A leucine stands out among the mostly charged side chains of the helical site considered here, on a bacterial NIPSNAP domain-containing protein. Facing it is a three-helix minibinder of 66 residues.

Target: MIPPIHQLRIYEIPKENKQVFLERFRDHALRIMKKYGFTIVAIWESEFKEKAEFVYLLEWKDETSMKLAWEGFMSDNEWKEIKAKTAKLHGNFVNSIEDRTLRLTEFSPEKGLLK

Starting binder: NIHDMTEEETVKKILETHDKIIDVLKKYGLKNYKEFAERSKKDPKLRKIADELKKYREKLRELLRR

Structure prediction before any mutation:
């Protein structure tokens, strides 16, 4: 069995724009990501050192699948149009993004996070 | 008719409505959506555009519901 790869994304969002960001992700990013084969394990919001964070965990078959999916998503004309127009309406509302590739250890209770 | 709109048609309408609002920002010298929304409280033409966006966003959420 070939273990999957996980990808953790941590976005810092200005508090005043957090709701608009969440709505854009829910209404647009999720469905376009599905078009490119994204598999989302979970999506969280949190606060860390008084900064609003939006966090999600992806699961990938392998690194090639991950790279191809991200290339497709980031090149998608609909997604690019939505980002451009929401930026004109609300300004830029992502301060930073952390992106970490993760692999389950052999002693993890779960061998994959999806059912 | 909004009742028969597909997901694709609804997204297209949302984007067209975004363009209308962006045009209003330019024509009225407004900085962002927040200022547009405040002006729309007093201007029926702008309120109609704001209501249109709300309507299509609500339709999209309905179509995406699980």
């Amino acid at each position: 069995m070939i273990p999957p790869i996980h990808q953790l994304r941590i976005y810092e969002i200005p508090k005043e724009n957090k709701q608009v960001f969440l709505e854009r992700f829910r209404d647009h990013a999720l469905r376009i990501m599905k078009k490119y084969g994204f598999t989302i394990v979970a999506i969280w919001e949190s606060e860390f050192k008084e900064k609003a964070e939006f966090v999600y965990l992806l699961e990938w078959k392998d690194e090639t699948s991950m790279k191809l999916a991200w290339e497709g998503f980031m090149s998608d004309n609909e997604w690019k149009e939505i980002k451009a127009k929401t930026a004109k309406l609300h300004g830029n509302f992502v301060n930073s993004i952390e992106d970490r590739t993760l692999r389950l250890t052999e002693f993890s209770p779960e061998k994959g996070l999806l059912k | 008719n909004i009742h028969d709109m597909t997901e694709e048609e609804t997204v297209k309408k949302i984007l067209e409505t975004h363009d209308k609002i962006i045009d209003v920002l330019k024509k009225y010298g407004l900085k962002n959506y927040k200022e547009f929304a405040e002006r729309s409280k007093k201007d029926p033409k702008l309120r109609k555009i704001a209501d249109e966006l709300k309507k299509y966003r609500e339709k999209l959420r309905e179509l995406l519901r699980r």

That leucine, target L89, meets binder H18, I21 and I22 from helix 1 and Y33 from helix 2. Helix 1 also runs past target R31, E78, E81, I82 and K85, while helix 3 faces target E23, R26, D27 and R31. All structures and outcomes are computed predictions, and none has been tested by experiment. Each step mutates the parent, the best binder so far, and is compared with it.

## Step 1: L64->F

L64->F is expected to give a much weaker binder. The helix 3 leucine rests against target D27 and R31, and phenylalanine keeps the same partners. The contacts therefore do not explain the loss, although the rigid ring may fit this spot less well. Leucine is retained.

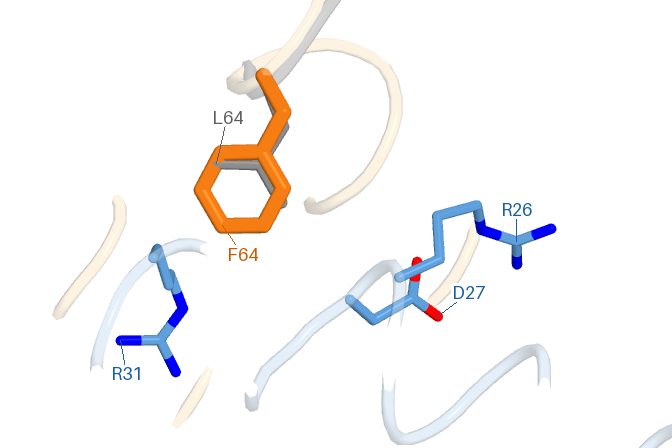
L64->F beside target R26, D27 and R31, with the old side chain in gray, the new one in orange and target residues in blue. Each close-up shows one of several predicted models, with close polar atoms joined by dashes; only those that persist from model to model count as bonds in the text.

## Step 2: I21->T + L64->R

With I21->T + L64->R, predicted affinity decreases sharply. Threonine still touches target L89, but arginine trades the leucine's packing for a hydrogen bond to the backbone of target R26. Binder V11, L15 and D19 also lose their packing against target E78, E81 and K85, respectively, which suggests that helix 1 shifts. Neither mutation can be blamed alone, and neither is kept.

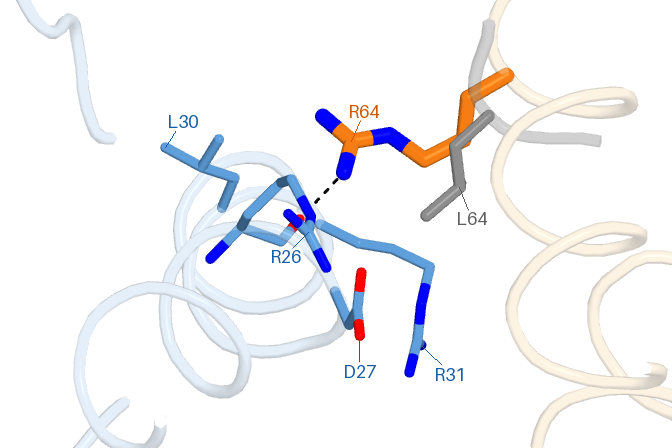
L64->R with target R26, D27, L30 and R31.

## Step 3: L60->S

L60->S is computed to be highly unfavorable and is discarded. This helix 3 leucine only grazes target D27 and H28, yet with serine the binder can no longer be placed reliably. Such light contacts hardly account for the effect, so the leucine may serve mainly to hold the binder's own helices together.

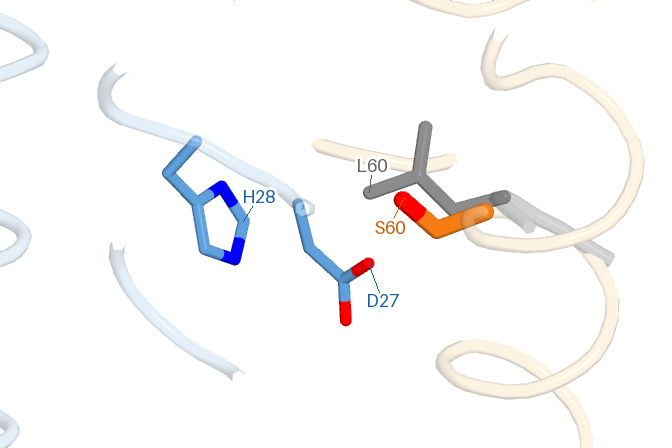
L60->S laid onto the parent's pose, near target D27 and H28.

## Step 4: I21->T + R66->M

By the model, I21->T + R66->M makes the design far less likely to bind. In the parent, I21 lies against target L89, while R66, at the binder's tail, has no lasting partner. The variant has no well-defined binding mode and is dropped. Lost hydrophobic surface at position 21 is a plausible cause, but the pairing leaves this open.

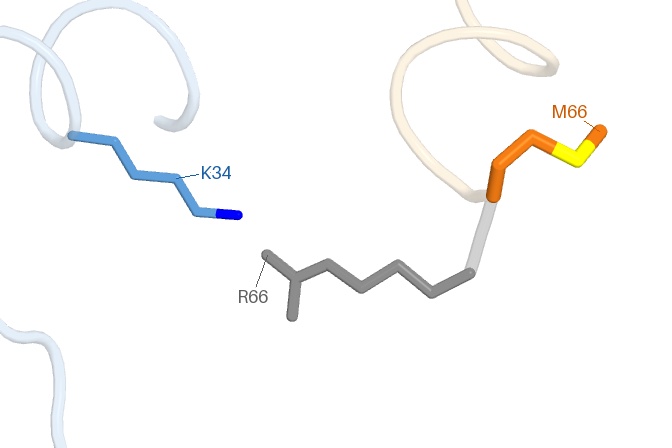
R66->M superimposed on the parent's pose, with target K34.

## Step 5: I21->S

Predicted affinity decreases steeply with I21->S, so isoleucine stays. Its contact with target L89 gives way to an uncertain placement of the whole binder. Serine is small and polar and probably cannot cover the leucine as isoleucine does, a reading that also fits both variants containing threonine here.

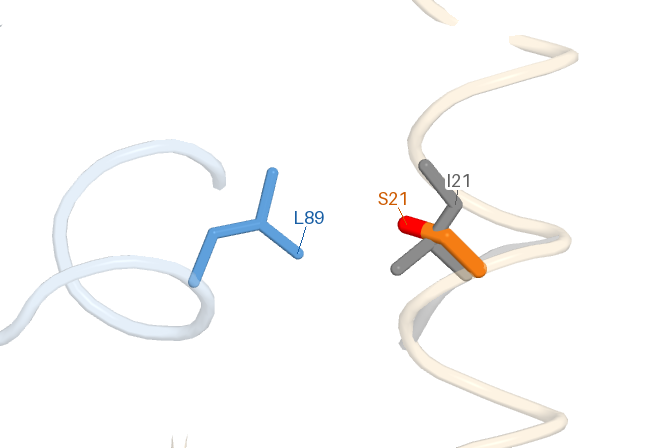
I21->S laid onto the parent's pose, beside target L89.

## Step 6: Y33->T

Y33->T is expected to hurt badly and is not adopted. The helix 2 tyrosine lies against target L89 and H90, and its backbone forms a hydrogen bond with that of L89. Threonine yields no dependable complex. It could in principle make the same backbone bond, so the likelier problem is the missing bulk or a poorer fit within the helix.

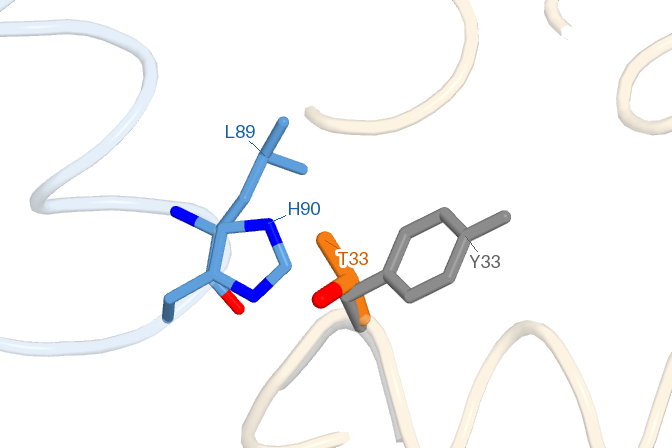
Y33->T overlaid on the parent's pose, with target L89 and H90.

## Step 7: V11->I + R61->E

A much weaker binder is expected from V11->I + R61->E. In the parent, V11 on helix 1 contacts target R31 and E78, and R61 on helix 3 leans on target R26 despite their shared charge. The new glutamate does not pair with R26, instead forming a salt bridge with target K35, while isoleucine just brushes target K34. Binder L15 and H18 lose contact with target E81 and K85, respectively. The binder seems to have slid out of position, and both mutations are set aside.

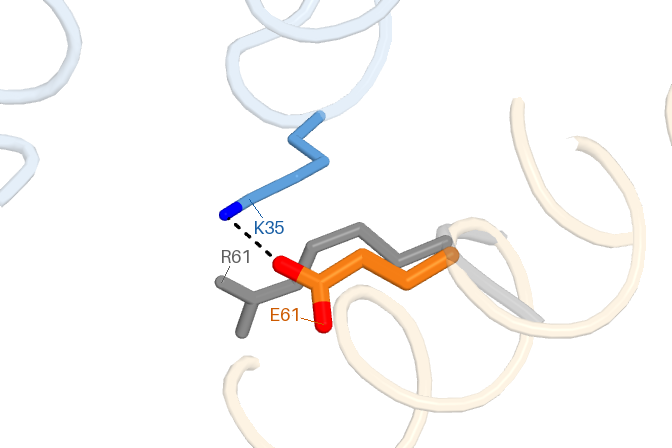
R61->E and target K35, with the parent laid onto the new pose.

## Step 8: V11->I

On its own, V11->I is computed to be strongly unfavorable. Where valine sits against target R31 and E78, isoleucine leaves the binder without a settled position. An extra methylene group is thus enough to do harm without R61->E, which suggests that space here is tight. Valine remains.

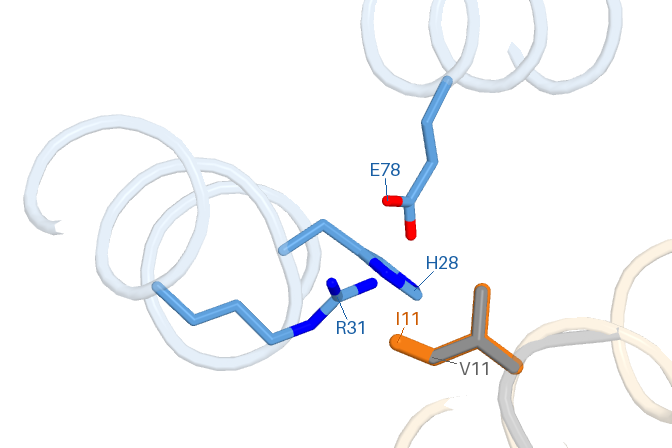
V11->I laid onto the parent's pose, among target H28, R31 and E78.

## Step 9: D19->E + L64->M

D19->E + L64->M greatly decreases predicted affinity. Binder D19 forms a salt bridge with target K85 while lying near the like-charged target E81, and binder L64 meets target D27 and R31. The mutations preserve charge and hydrophobic character, yet no reliable complex emerges. Either longer side chain could be a poor fit, and the parent is unchanged.

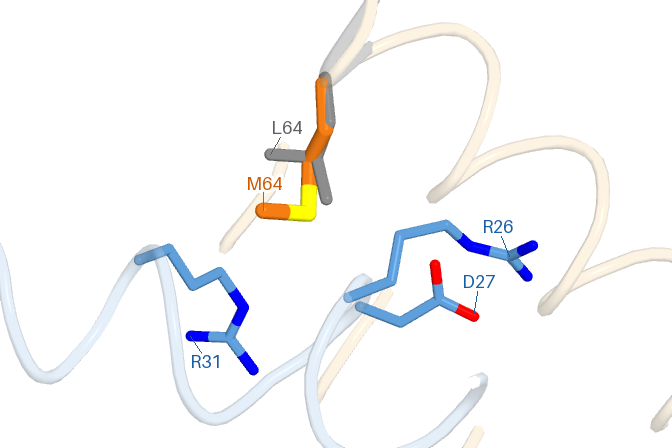
L64->M superimposed on the parent's pose, with target R26, D27 and R31.

## Step 10: V11->A + L60->I

The design carrying V11->A + L60->I is much less likely to bind, by the model, and is rejected. Its placement is too uncertain for new contacts to be read. Alanine may fall short of target R31 and E78, which valine reaches, or the beta-branched isoleucine may disturb helix 3 near target D27 and H28. The two effects cannot be separated.

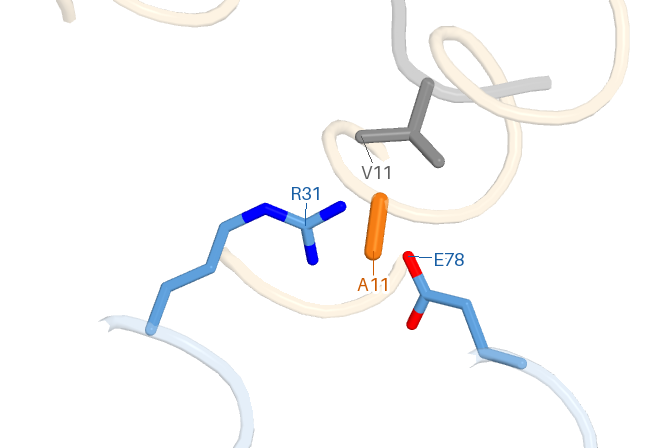
V11->A overlaid on the parent's pose, near target R31 and E78.

## Step 11: R57->K

R57->K increases predicted affinity, and the variant becomes the parent. The helix 3 arginine forms a salt bridge with target E23 but also lies near the positive target R26. Lysine preserves the bridge without that close approach, so it probably keeps the attraction while easing repulsion. Elsewhere, binder V11 gains contact with target H28.

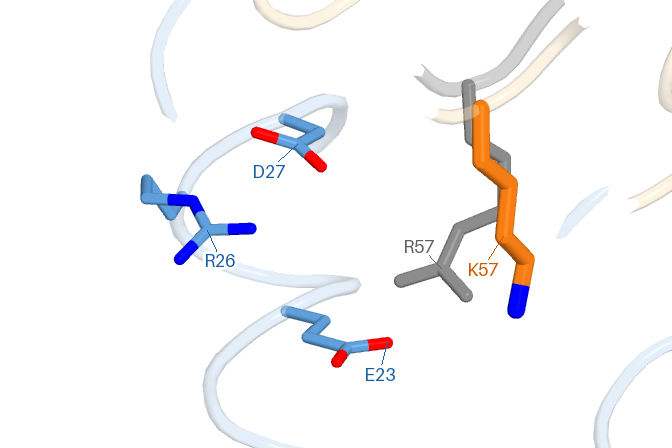
R57->K with target E23, R26 and D27.

## Step 12: K26->E

K26->E is expected to help and is carried forward alongside K57. Neither side chain at this helix 1 position touches the target consistently, so the contacts offer no explanation. The charge reversal might act at a distance, or alter interactions among the binder's many charged residues.

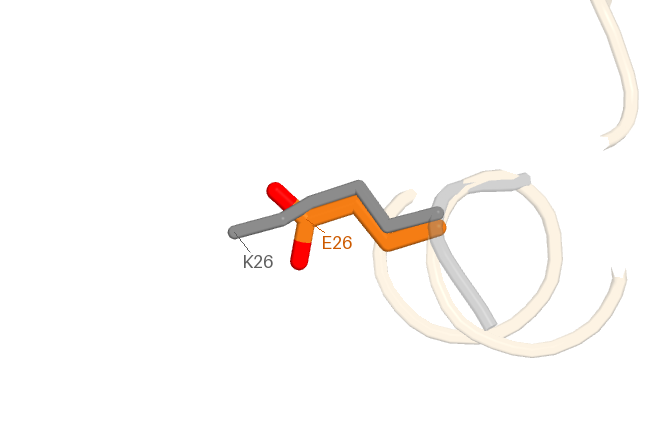
K26->E on the binder, with no target residue close enough to be drawn.

## Step 13: Y33->L

Y33->L is expected to produce a weaker binder, and tyrosine stays. Leucine maintains both the backbone hydrogen bond to target L89 and the packing against target L89 and H90. The partners being the same, the difference may lie in how well they are covered. Together with the larger loss for threonine, this suggests that a broad aromatic side chain suits the surface.

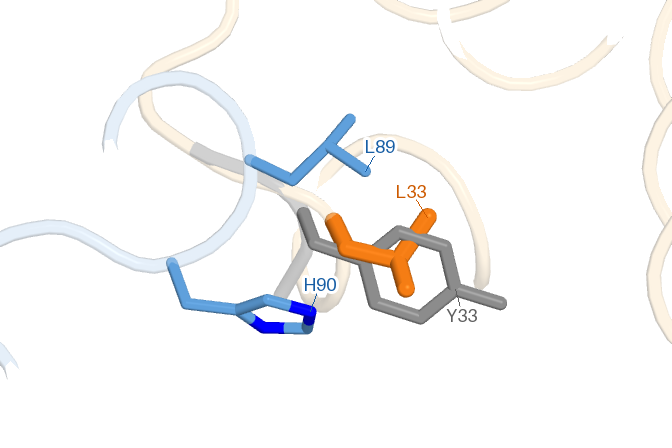
Y33->L beside target L89 and H90.

## Step 14: E7->Q

Predicted affinity is essentially unchanged by E7->Q. The glutamate, early in helix 1, forms a salt bridge with target R31, whereas neutral glutamine makes only glancing contact. The bridge appears to add little, as is common when water competes for exposed charges. With no gain, the parent keeps E7.

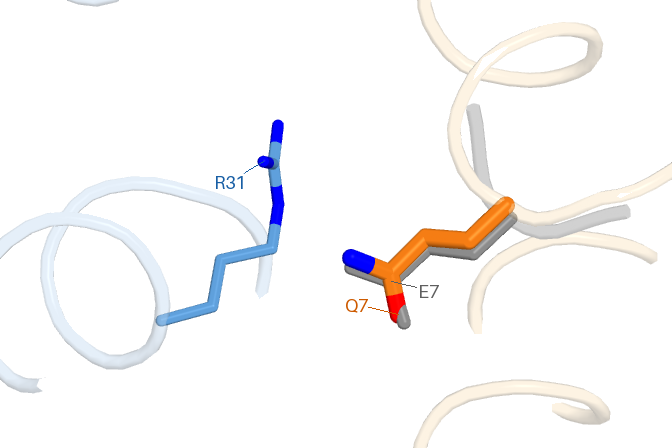
E7->Q next to target R31.

## Step 15: V11->L

V11->L is expected to hurt considerably and is not kept. In the current parent, valine nestles against target H28. Leucine meets target R31 instead, and binder L15 loses its contact with target I82. As with isoleucine, the larger side chain probably keeps helix 1 from seating closely.

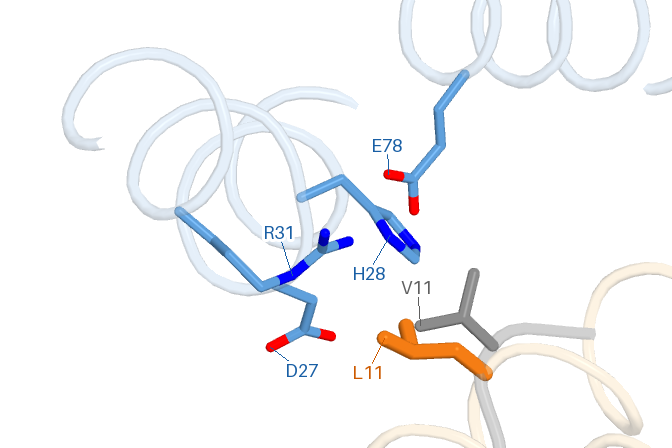
V11->L among target D27, H28, R31 and E78.

## Step 16: A37->L

A37->L is computed to be roughly neutral, and the parent stands. Neither alanine nor leucine at this helix 2 position makes a persistent contact with the target. The added bulk seems to be accommodated without contributing to the interface.

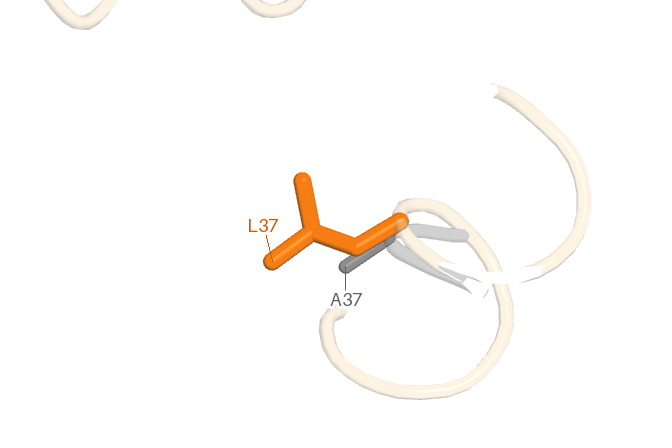
A37->L on the binder, with no target residue near enough to be drawn.

## Step 17: E7->Q + H18->Y

A stronger binder is expected from E7->Q + H18->Y, and both mutations are kept. Glutamine again gives up the salt bridge to target R31. On helix 1, tyrosine retains the histidine's contacts with target K85 and L89 and also reaches target T86. Since E7->Q alone makes little difference to the same parent, the gain probably comes from tyrosine, whose larger ring can cover more of the target helix.

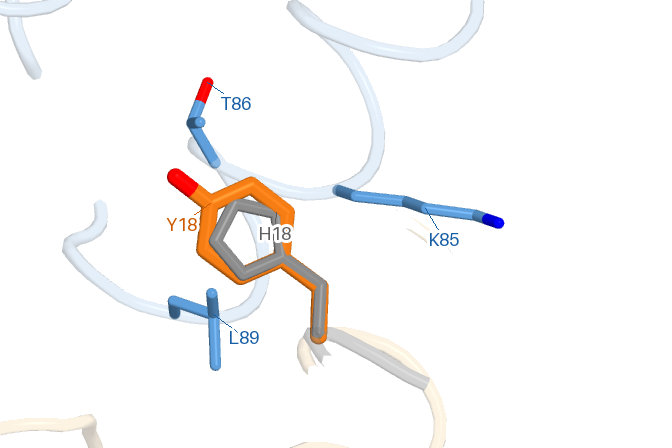
H18->Y with target K85, T86 and L89.

## The final design

The best design overall carries E7->Q + H18->Y + K26->E + R57->K and is expected to be a much stronger binder than the starting one.

Final binder: NIHDMTQEETVKKILETYDKIIDVLEKYGLKNYKEFAERSKKDPKLRKIADELKKYKEKLRELLRR

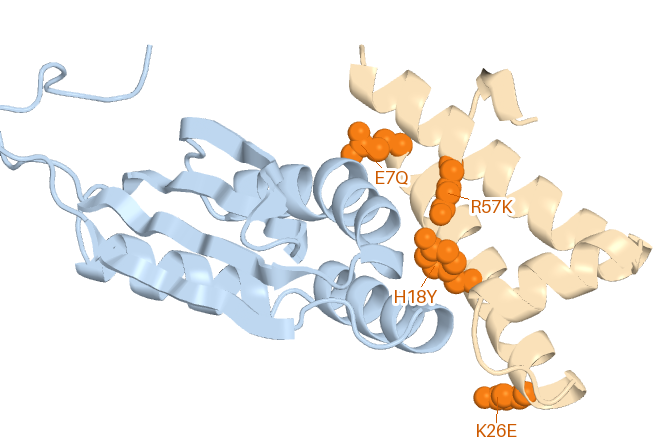
The whole final complex, with the target in pale blue, the binder in pale orange and side chains that differ from the start as orange spheres.

## What the target asks of a binder

The predictions favor a hydrophobic and aromatic enclosure for target L89, formed by binder Y18, I21, I22, L25 and Y33. Tyrosine is the preferred side chain among those tried at positions 18 and 33, where it also covers target T86 and H90, respectively. Nearby, binder L15 lies against target E81 and I82, and binder D19 pairs with target K85, though neither is tested alone.

Across the rest of the site, the predictions favor a close match of size and charge. Binder position 11 does best with a compact valine against target H28, and positions 60 and 64 with leucine. Lysine at binder position 57 pairs with target E23 while staying clear of target R26. Glutamate is favored over lysine at binder position 26 for reasons the contacts do not reveal, whereas the salt bridge from position 7 appears dispensable.

The changes to avoid in the binder, by the model, are small polar side chains at positions 21, 33 and 60, extra bulk at position 11, and phenylalanine at position 64.